Mutating a minibinder against a bacterial ester cyclase

The target is a bacterial ester cyclase.

Target sequence: MTTEANKAVVQAFYDAINRREFDLLAQYCHSDLKFYHQMDTPHHGVEGFVASEKQNFDAFDDWTMPIVELIAEGDKVAAYLVFQGIHSGLHQGVPATGKKLRFSLLMLLTLKDGKIIEKRAHFDRMDIRNQLA

Starting binder: MTVQEGKEKVIELLNELAKFGDIEFQEIAEDVYYDINMTREEAITFTQFAINLADWVNEKMKGTVFEVDDETYKRVKKKLEEVKRKLQ

A model of the two together, with the target as the first chain:
């Protein structure tokens, strides 16, 4: 797959998220999907991945997370995104605050056969905690 | 109980709950683990976040892939409440 084709897959994946089409995310994922949290602990499986994504976004109202930059080399795509939303539900044990949350994310995705096979996410969780305090 | 002892216990308990699949337990544990300057008040607050998520999962996730069995939920919650009390 070309770097342009890989970028198109990642763009479509995040477009689906922004449209709240969580049921469609699995079609962008390789069956051997591995994904990470900040602790570098791998998680496996498309079903759990989709459920985890939905849970995270469901804690917010009126949110968006557009791609700001998209860079590819080899089988890797780096996506720089900005999340913005209103904290309306339980998020990582923090009860709803009603506060506006805005933060940047960097995602590193690995593509195989036109599918996302690995996803790593990095963002400043201390900044998030401080905004929601 | 010292702040460090409380942090270690909360991380242990969160990791038990994380085995059932809801990754937010691990995310709270990570915040606790990497906050080398965590105050006693913050440790109490993060223990409460753990309780909140455990209660939410027990209430909202029955019958789902994230369900925690009743025995584990009750035992872990009791221990989290004890950590919170001992930190106060």
């Amino acid at each position: 797959m070309t770097t342009e084709a890989n970028k198109a897959v990642v763009q479509a994946f995040y477009d689906a998220i922004n449209r709240r089409e969580f049921d469609l995310l699995a079609q962008y994922c390789h069956s051997d999907l591995k994904f990470y949290h900040q602790m570098d602990t791998p998680h496996h499986g498309v079903e759990g991945f989709v459920a985890s994504e939905k849970q995270n976004f469901d804690a917010f109202d009126d949110w968006t997370m557009p791609i700001v930059e998209l860079i590819a080399e080899g089988d890797k795509v780096a996506a720089y995104l900005v999340f913005q939303g209103i904290h309306s539900g339980l998020h990582q044990g923090v009860p709803a605050t009603g506060k506006k949350l805005r933060f940047s994310l960097l995602m590193l995705l690995t593509l195989k056969d036109g599918k996302i096979i690995e996803k790593r996410a990095h963002f400043d969780r201390m900044d998030i905690r401080n905004q929601l305090a | 109980m010292t702040v460090q002892e409380g942090k270690e216990k909360v991380i242990e308990l969160l990791n038990e709950l994380a085995k059932f699949g809801d990754i937010e337990f691990q995310e709270i544990a990570e915040d606790v683990y990497y906050d080398i300057n965590m105050t006693r008040e913050e440790a109490i607050t993060f223990t409460q976040f753990a309780i909140n998520l455990a209660d939410w999962v027990n209430e909202k996730m029955k019958g789902t892939v994230f369900e925690v069995d009743d025995e584990t939920y009750k035992r872990v919650k009791k221990k989290l409440e004890e950590v919170k009390r001992k930190l106060q």

All structures and binding effects described here come from calculation, and none is a laboratory measurement.

The first mutant is Glu27His, in the binder's second helix. Glu27 lies against target His37, Gln92 and Arg125, hydrogen bonding to the first two and forming a salt bridge with the arginine. Predicted affinity falls sharply. The mutant has no reliable bound structure, but a mostly neutral, rigid ring may fit poorly where the flexible glutamate sat. The starting design remains the parent, the best design so far, on which each mutant is built.

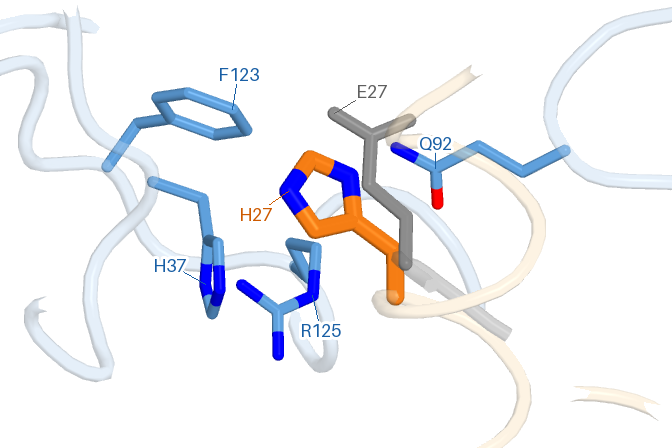
Glu27His with target His37, Gln92, Phe123 and Arg125, showing the old side chain in gray, the new one in orange and the target's residues in blue. Throughout, dashed lines are the polar contacts of just the one model drawn; the text counts only contacts that most of the models share.

Glu24Asp shortens a side chain on the same helix that touches target Gln55 and Gln92 and hydrogen bonds to the Gln92 backbone. The calculation strongly disfavors it, and it is dropped. No dependable complex emerges; aspartate may be too short to reach that backbone.

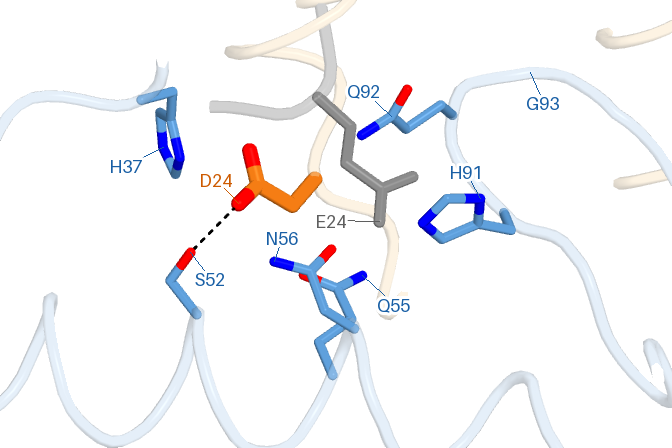
Glu24Asp with nearby target residues, including Gln55 and Gln92.

Ile28Leu swaps isomers at a second-helix position resting on target Gln92. Predicted affinity falls, so isoleucine stays. The placement of this mutant is uncertain, leaving no contacts to explain the loss.

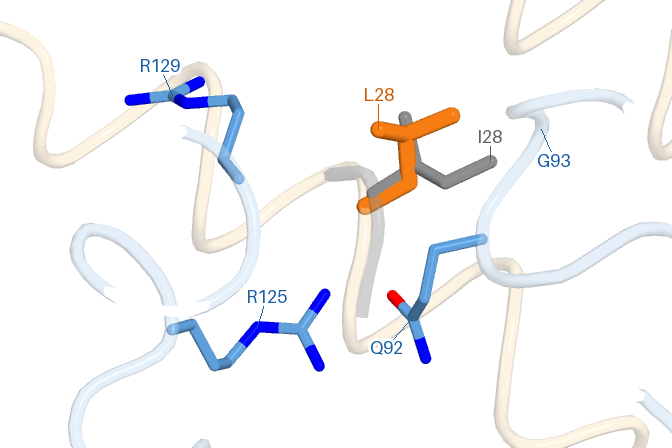
Ile28Leu with target Gln92, Gly93, Arg125 and Arg129.

Asp22Asn changes a binder loop residue that hydrogen bonds to target Gln55. This mutant is strongly favored by the calculation and becomes the parent. Asn22 keeps the bond, and binder Glu24 gains its own to Gln55, although the Glu27 backbone loses one to target Arg125. A neutral amide can both donate and accept hydrogen bonds, and it may also relieve repulsion with nearby Glu24.

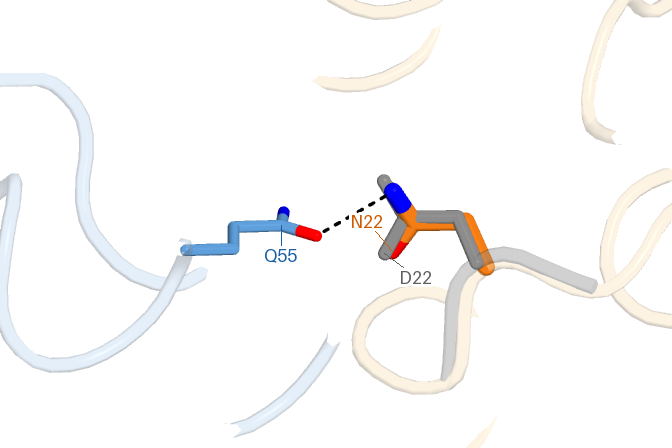
Asp22Asn with target Gln55.

Asn52Glu alters the binder's third helix, where Asn52 sits against target Gly93 and hydrogen bonds to its backbone. Predicted affinity drops steeply, and the mutation is discarded. The binding mode is unresolved, but glutamate is longer, charged and unable to donate a hydrogen bond, any of which could be awkward so close to the target's main chain.

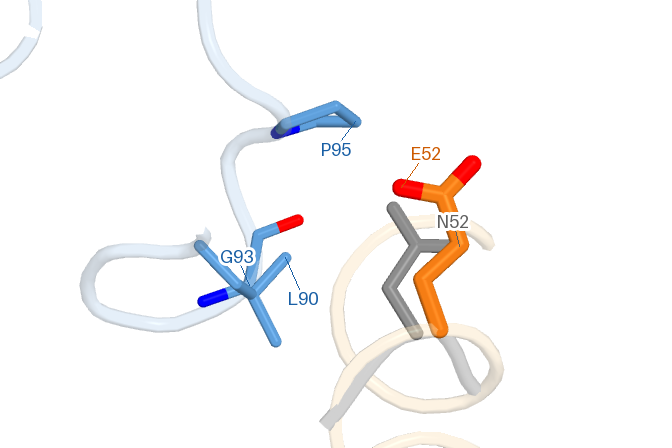
Asn52Glu laid onto the parent's pose, with target Leu90, Gly93 and Pro95.

Glu27Tyr returns to the glutamate that contacts target Arg125 and hydrogen bonds to His37 and Gln92. It is heavily disfavored by the calculation, and the parent stands. Tyr27 touches all three and adds hydrogen bonds to target Asn56 and, through its backbone, Arg125. However, the bonds to His37 and Gln92 go, binder Ile23 loses target Phe35 and His43, and Glu24 loses its bond to Gln55. The ring seems to fit only at its neighbors' expense.

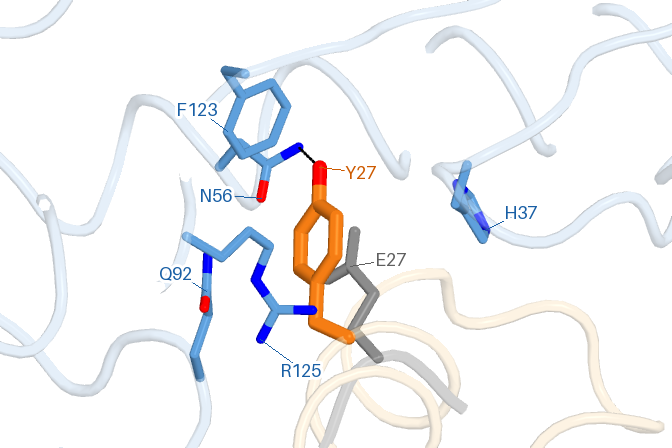
Glu27Tyr with target His37, Asn56, Gln92, Phe123 and Arg125.

Glu27Met replaces the same glutamate, among target His37, Gln92 and Arg125, with a nonpolar chain. Predicted affinity rises, making this the new parent. Met27 gives up the side-chain hydrogen bonds but still touches all three residues, reaches target Phe123 and restores the backbone bond to Arg125. The site appears to suit a slender, flexible chain and to need no charge.

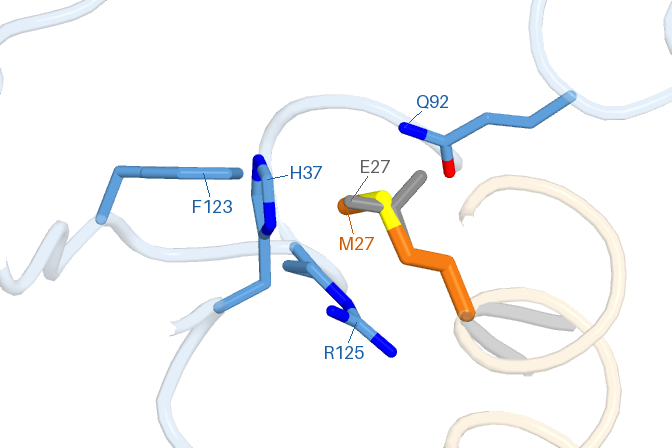
Glu27Met with target His37, Gln92, Phe123 and Arg125.

Met27His/Glu30Asn changes that methionine together with Glu30, one helical turn along, which touches target Met39 and forms a salt bridge with Arg125. The pair brings a large fall in predicted affinity and is not kept. His27 contacts target His37, Met39 and Arg125 but loses Gln92, Phe123 and the backbone bond, while Asn30 retains only Met39. Binder Glu24 trades its hydrogen bonds to Gln55 and Gln92 for a salt bridge with Arg125. Histidine fared badly here before, so the lost Glu30 salt bridge need not be the cause.

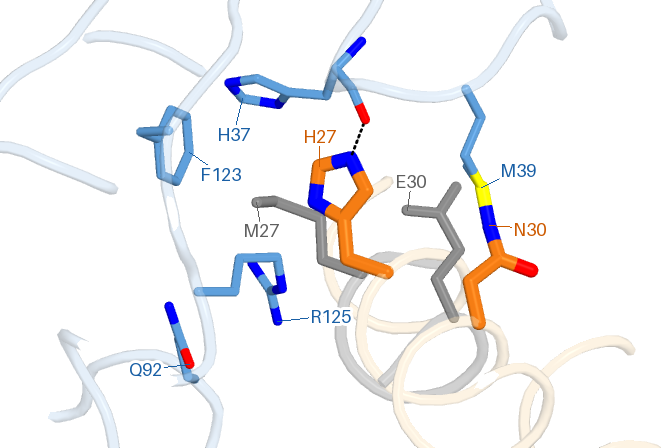
Met27His/Glu30Asn with target His37, Met39, Gln92, Phe123 and Arg125.

Phe49Asn/Val65Ile combines two sites. Phe49, in the third helix, covers target Gly93, Val94 and Arg129, and Val65, in a loop, touches target Glu47. The calculation favors the pair, and both mutations pass into the parent. Asn49 touches only Gly93, while Ile65 stays against Glu47. These contacts do not explain the gain, and neither mutation can be credited alone.

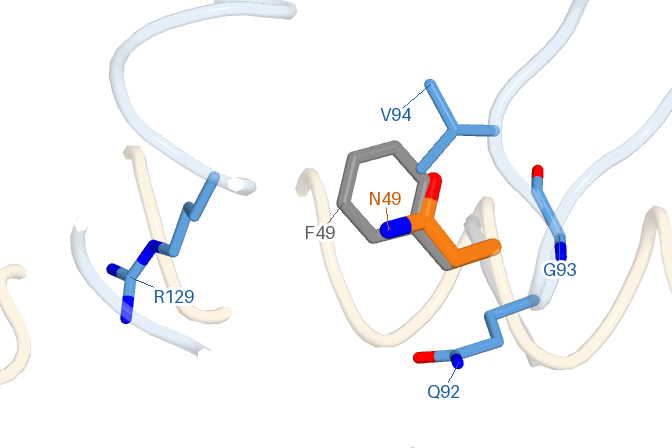
Phe49Asn with target Gln92, Gly93, Val94 and Arg129.

Asn22Asp puts the original charge back on the loop residue that hydrogen bonds to target Gln55. Down goes predicted affinity, by a wide margin, so Asn22 stays. The mutant cannot be placed with confidence, but the result agrees with the earlier comparison of these two residues.

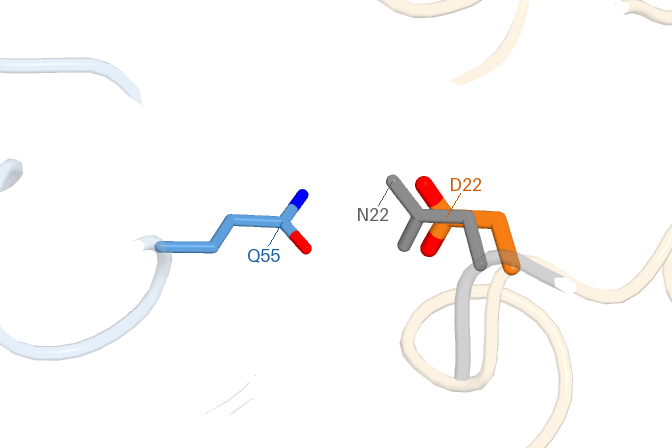
Asn22Asp with target Gln55.

Asn22Phe gives the same partner of target Gln55 an aromatic ring. This too is strongly disfavored by the calculation and set aside. Phe22 rests on Gln55 without a hydrogen bond, and binder Glu24 leaves Gln92 and exchanges its Gln55 bond for bonds to target Ser52 and Asn56. Removing the charge is apparently not enough: position 22 seems to need a neutral group that can also hydrogen bond.

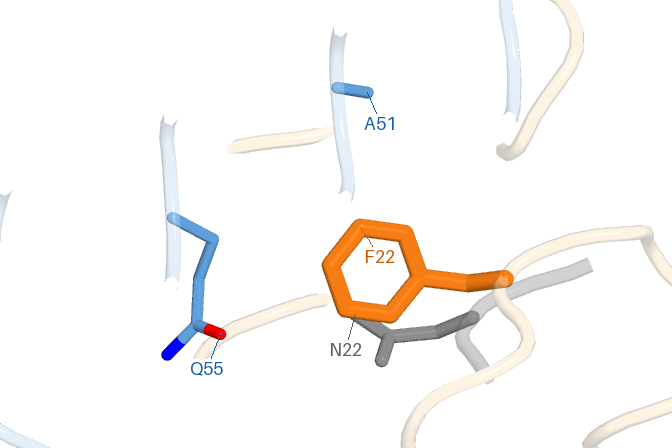
Asn22Phe with target Ala51 and Gln55.

Ile28Leu is now tried on the current parent, where Ile28 still leans on target Gln92. Again predicted affinity falls, and isoleucine is retained. Leu28 touches Gln92, but neighboring Met27 no longer does. Moving the side chain's branch point may disturb how the two share that glutamine.

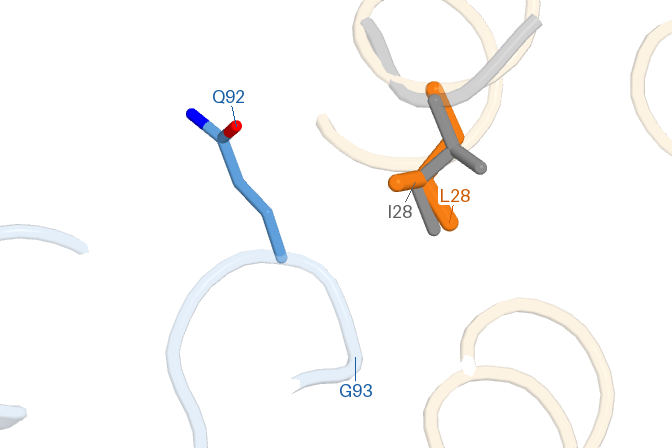
Ile28Leu with target Gln92 and Gly93.

Met27Trp enlarges a residue that, in this parent, touches target His37, Gln92 and Arg125 and bonds to Arg125 through its backbone. The calculation disfavors it by a large margin, so methionine remains. Trp27 reaches target Phe123 but loses Gln92 and the backbone bond, and the binder shifts. Its Asp31 gains a salt bridge with target Arg129, while Ile23 comes away from His43 and Ser52, and Glu24 no longer rests on Gln55. As with histidine and tyrosine, a rigid ring seems to keep the helix from seating well.

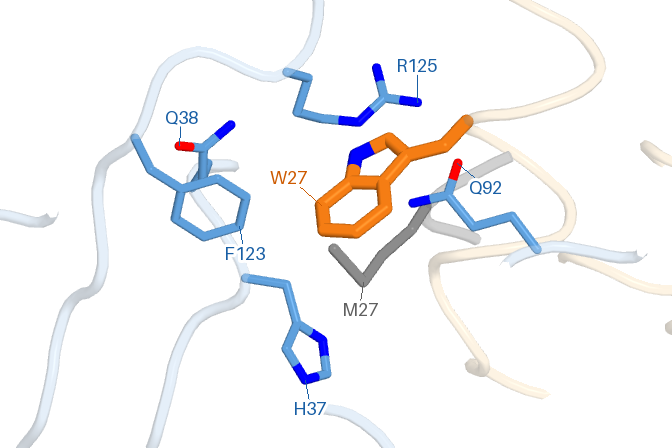
Met27Trp with target His37, Gln38, Gln92, Phe123 and Arg125.

Ile28Met puts an unbranched chain in place of the isoleucine on target Gln92. Predicted affinity declines, and the parent is unchanged. Met28 still touches Gln92, so the contacts offer no explanation. Taken with leucine, the result suggests that isoleucine's compact shape, branched close to the backbone, matters here.

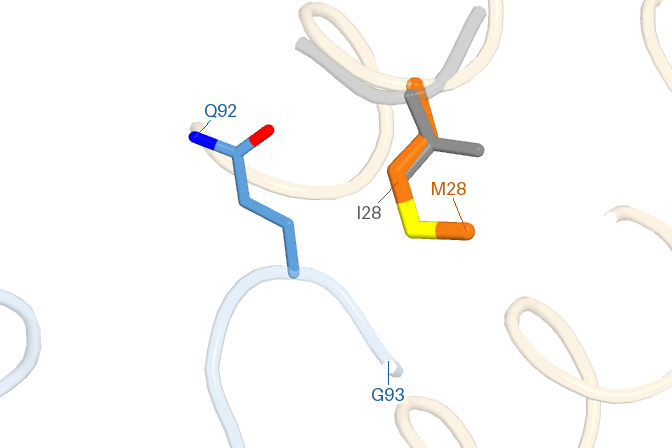
Ile28Met with target Gln92 and Gly93.

Phe46Lys changes a third-helix residue that lies against target Arg129. The mutant is disfavored by the calculation and goes no further. Lys46 makes only glancing contact with the arginine. An aromatic face can pair well with a guanidinium group, whereas lysine probably repels it.

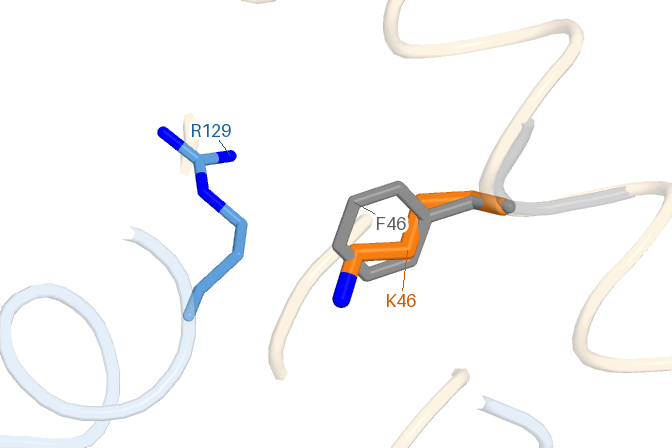
Phe46Lys with target Arg129.

Met38Phe alters a binder loop residue that only grazes target Arg129. The result is a fall in predicted affinity, and Met38 is kept. Phe38 finds no stable contact with the target. Meanwhile binder Glu24 leaves Gln92 and swaps its Gln55 hydrogen bond for bonds to Ser52 and Asn56, much as it did with Asn22Phe. The cost may therefore be indirect, though the contacts do not show how it travels from the loop.

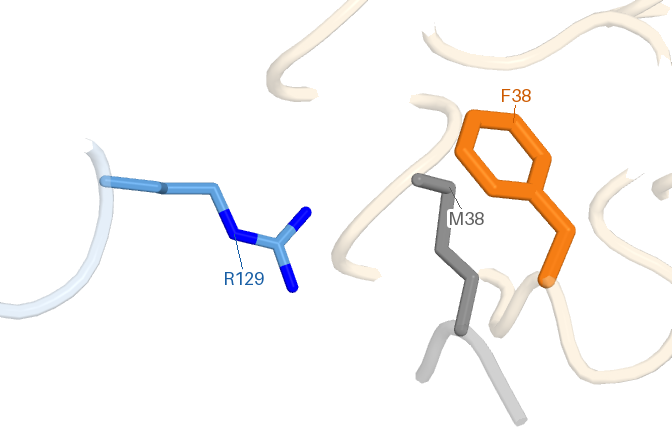
Met38Phe with target Arg129.

The best design overall carries Asp22Asn/Glu27Met/Phe49Asn/Val65Ile. Its predicted affinity is far above that of the starting binder, and its interface is modelled with confidence.

Final binder: MTVQEGKEKVIELLNELAKFGNIEFQMIAEDVYYDINMTREEAITFTQNAINLADWVNEKMKGTIFEVDDETYKRVKKKLEEVKRKLQ

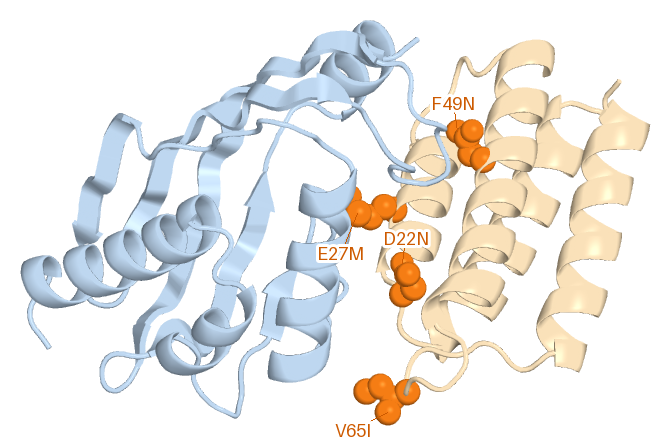
The final complex, with the target in pale blue, the binder in pale orange and the side chains that differ from the start as orange spheres.

For this target, the predictions favor an interface centered on the binder's second helix and the loop before it. They prefer a neutral amide at 22 for target Gln55, and a full-length glutamate at 24 bonded to Gln55 and the Gln92 backbone. Position 27 does best with flexible methionine among target His37, Gln92 and Arg125, and position 28 with isoleucine against Gln92. On the third helix, they favor phenylalanine at 46 beside target Arg129 and asparagine at 52 for the Gly93 backbone. Asn49 and Ile65 are supported only as a pair.

The modelled complex also pairs binder Glu30 and Asp31 with target Arg125, and Asp35 and Glu42 with Arg129, while binder Ile23, Trp56 and Phe66 add packing, though none of these was tested alone. The calculations argue against rings at 22, 27 and 38, acids at 22 and 52, a shorter acid at 24, leucine or methionine at 28, and lysine facing Arg129 from position 46.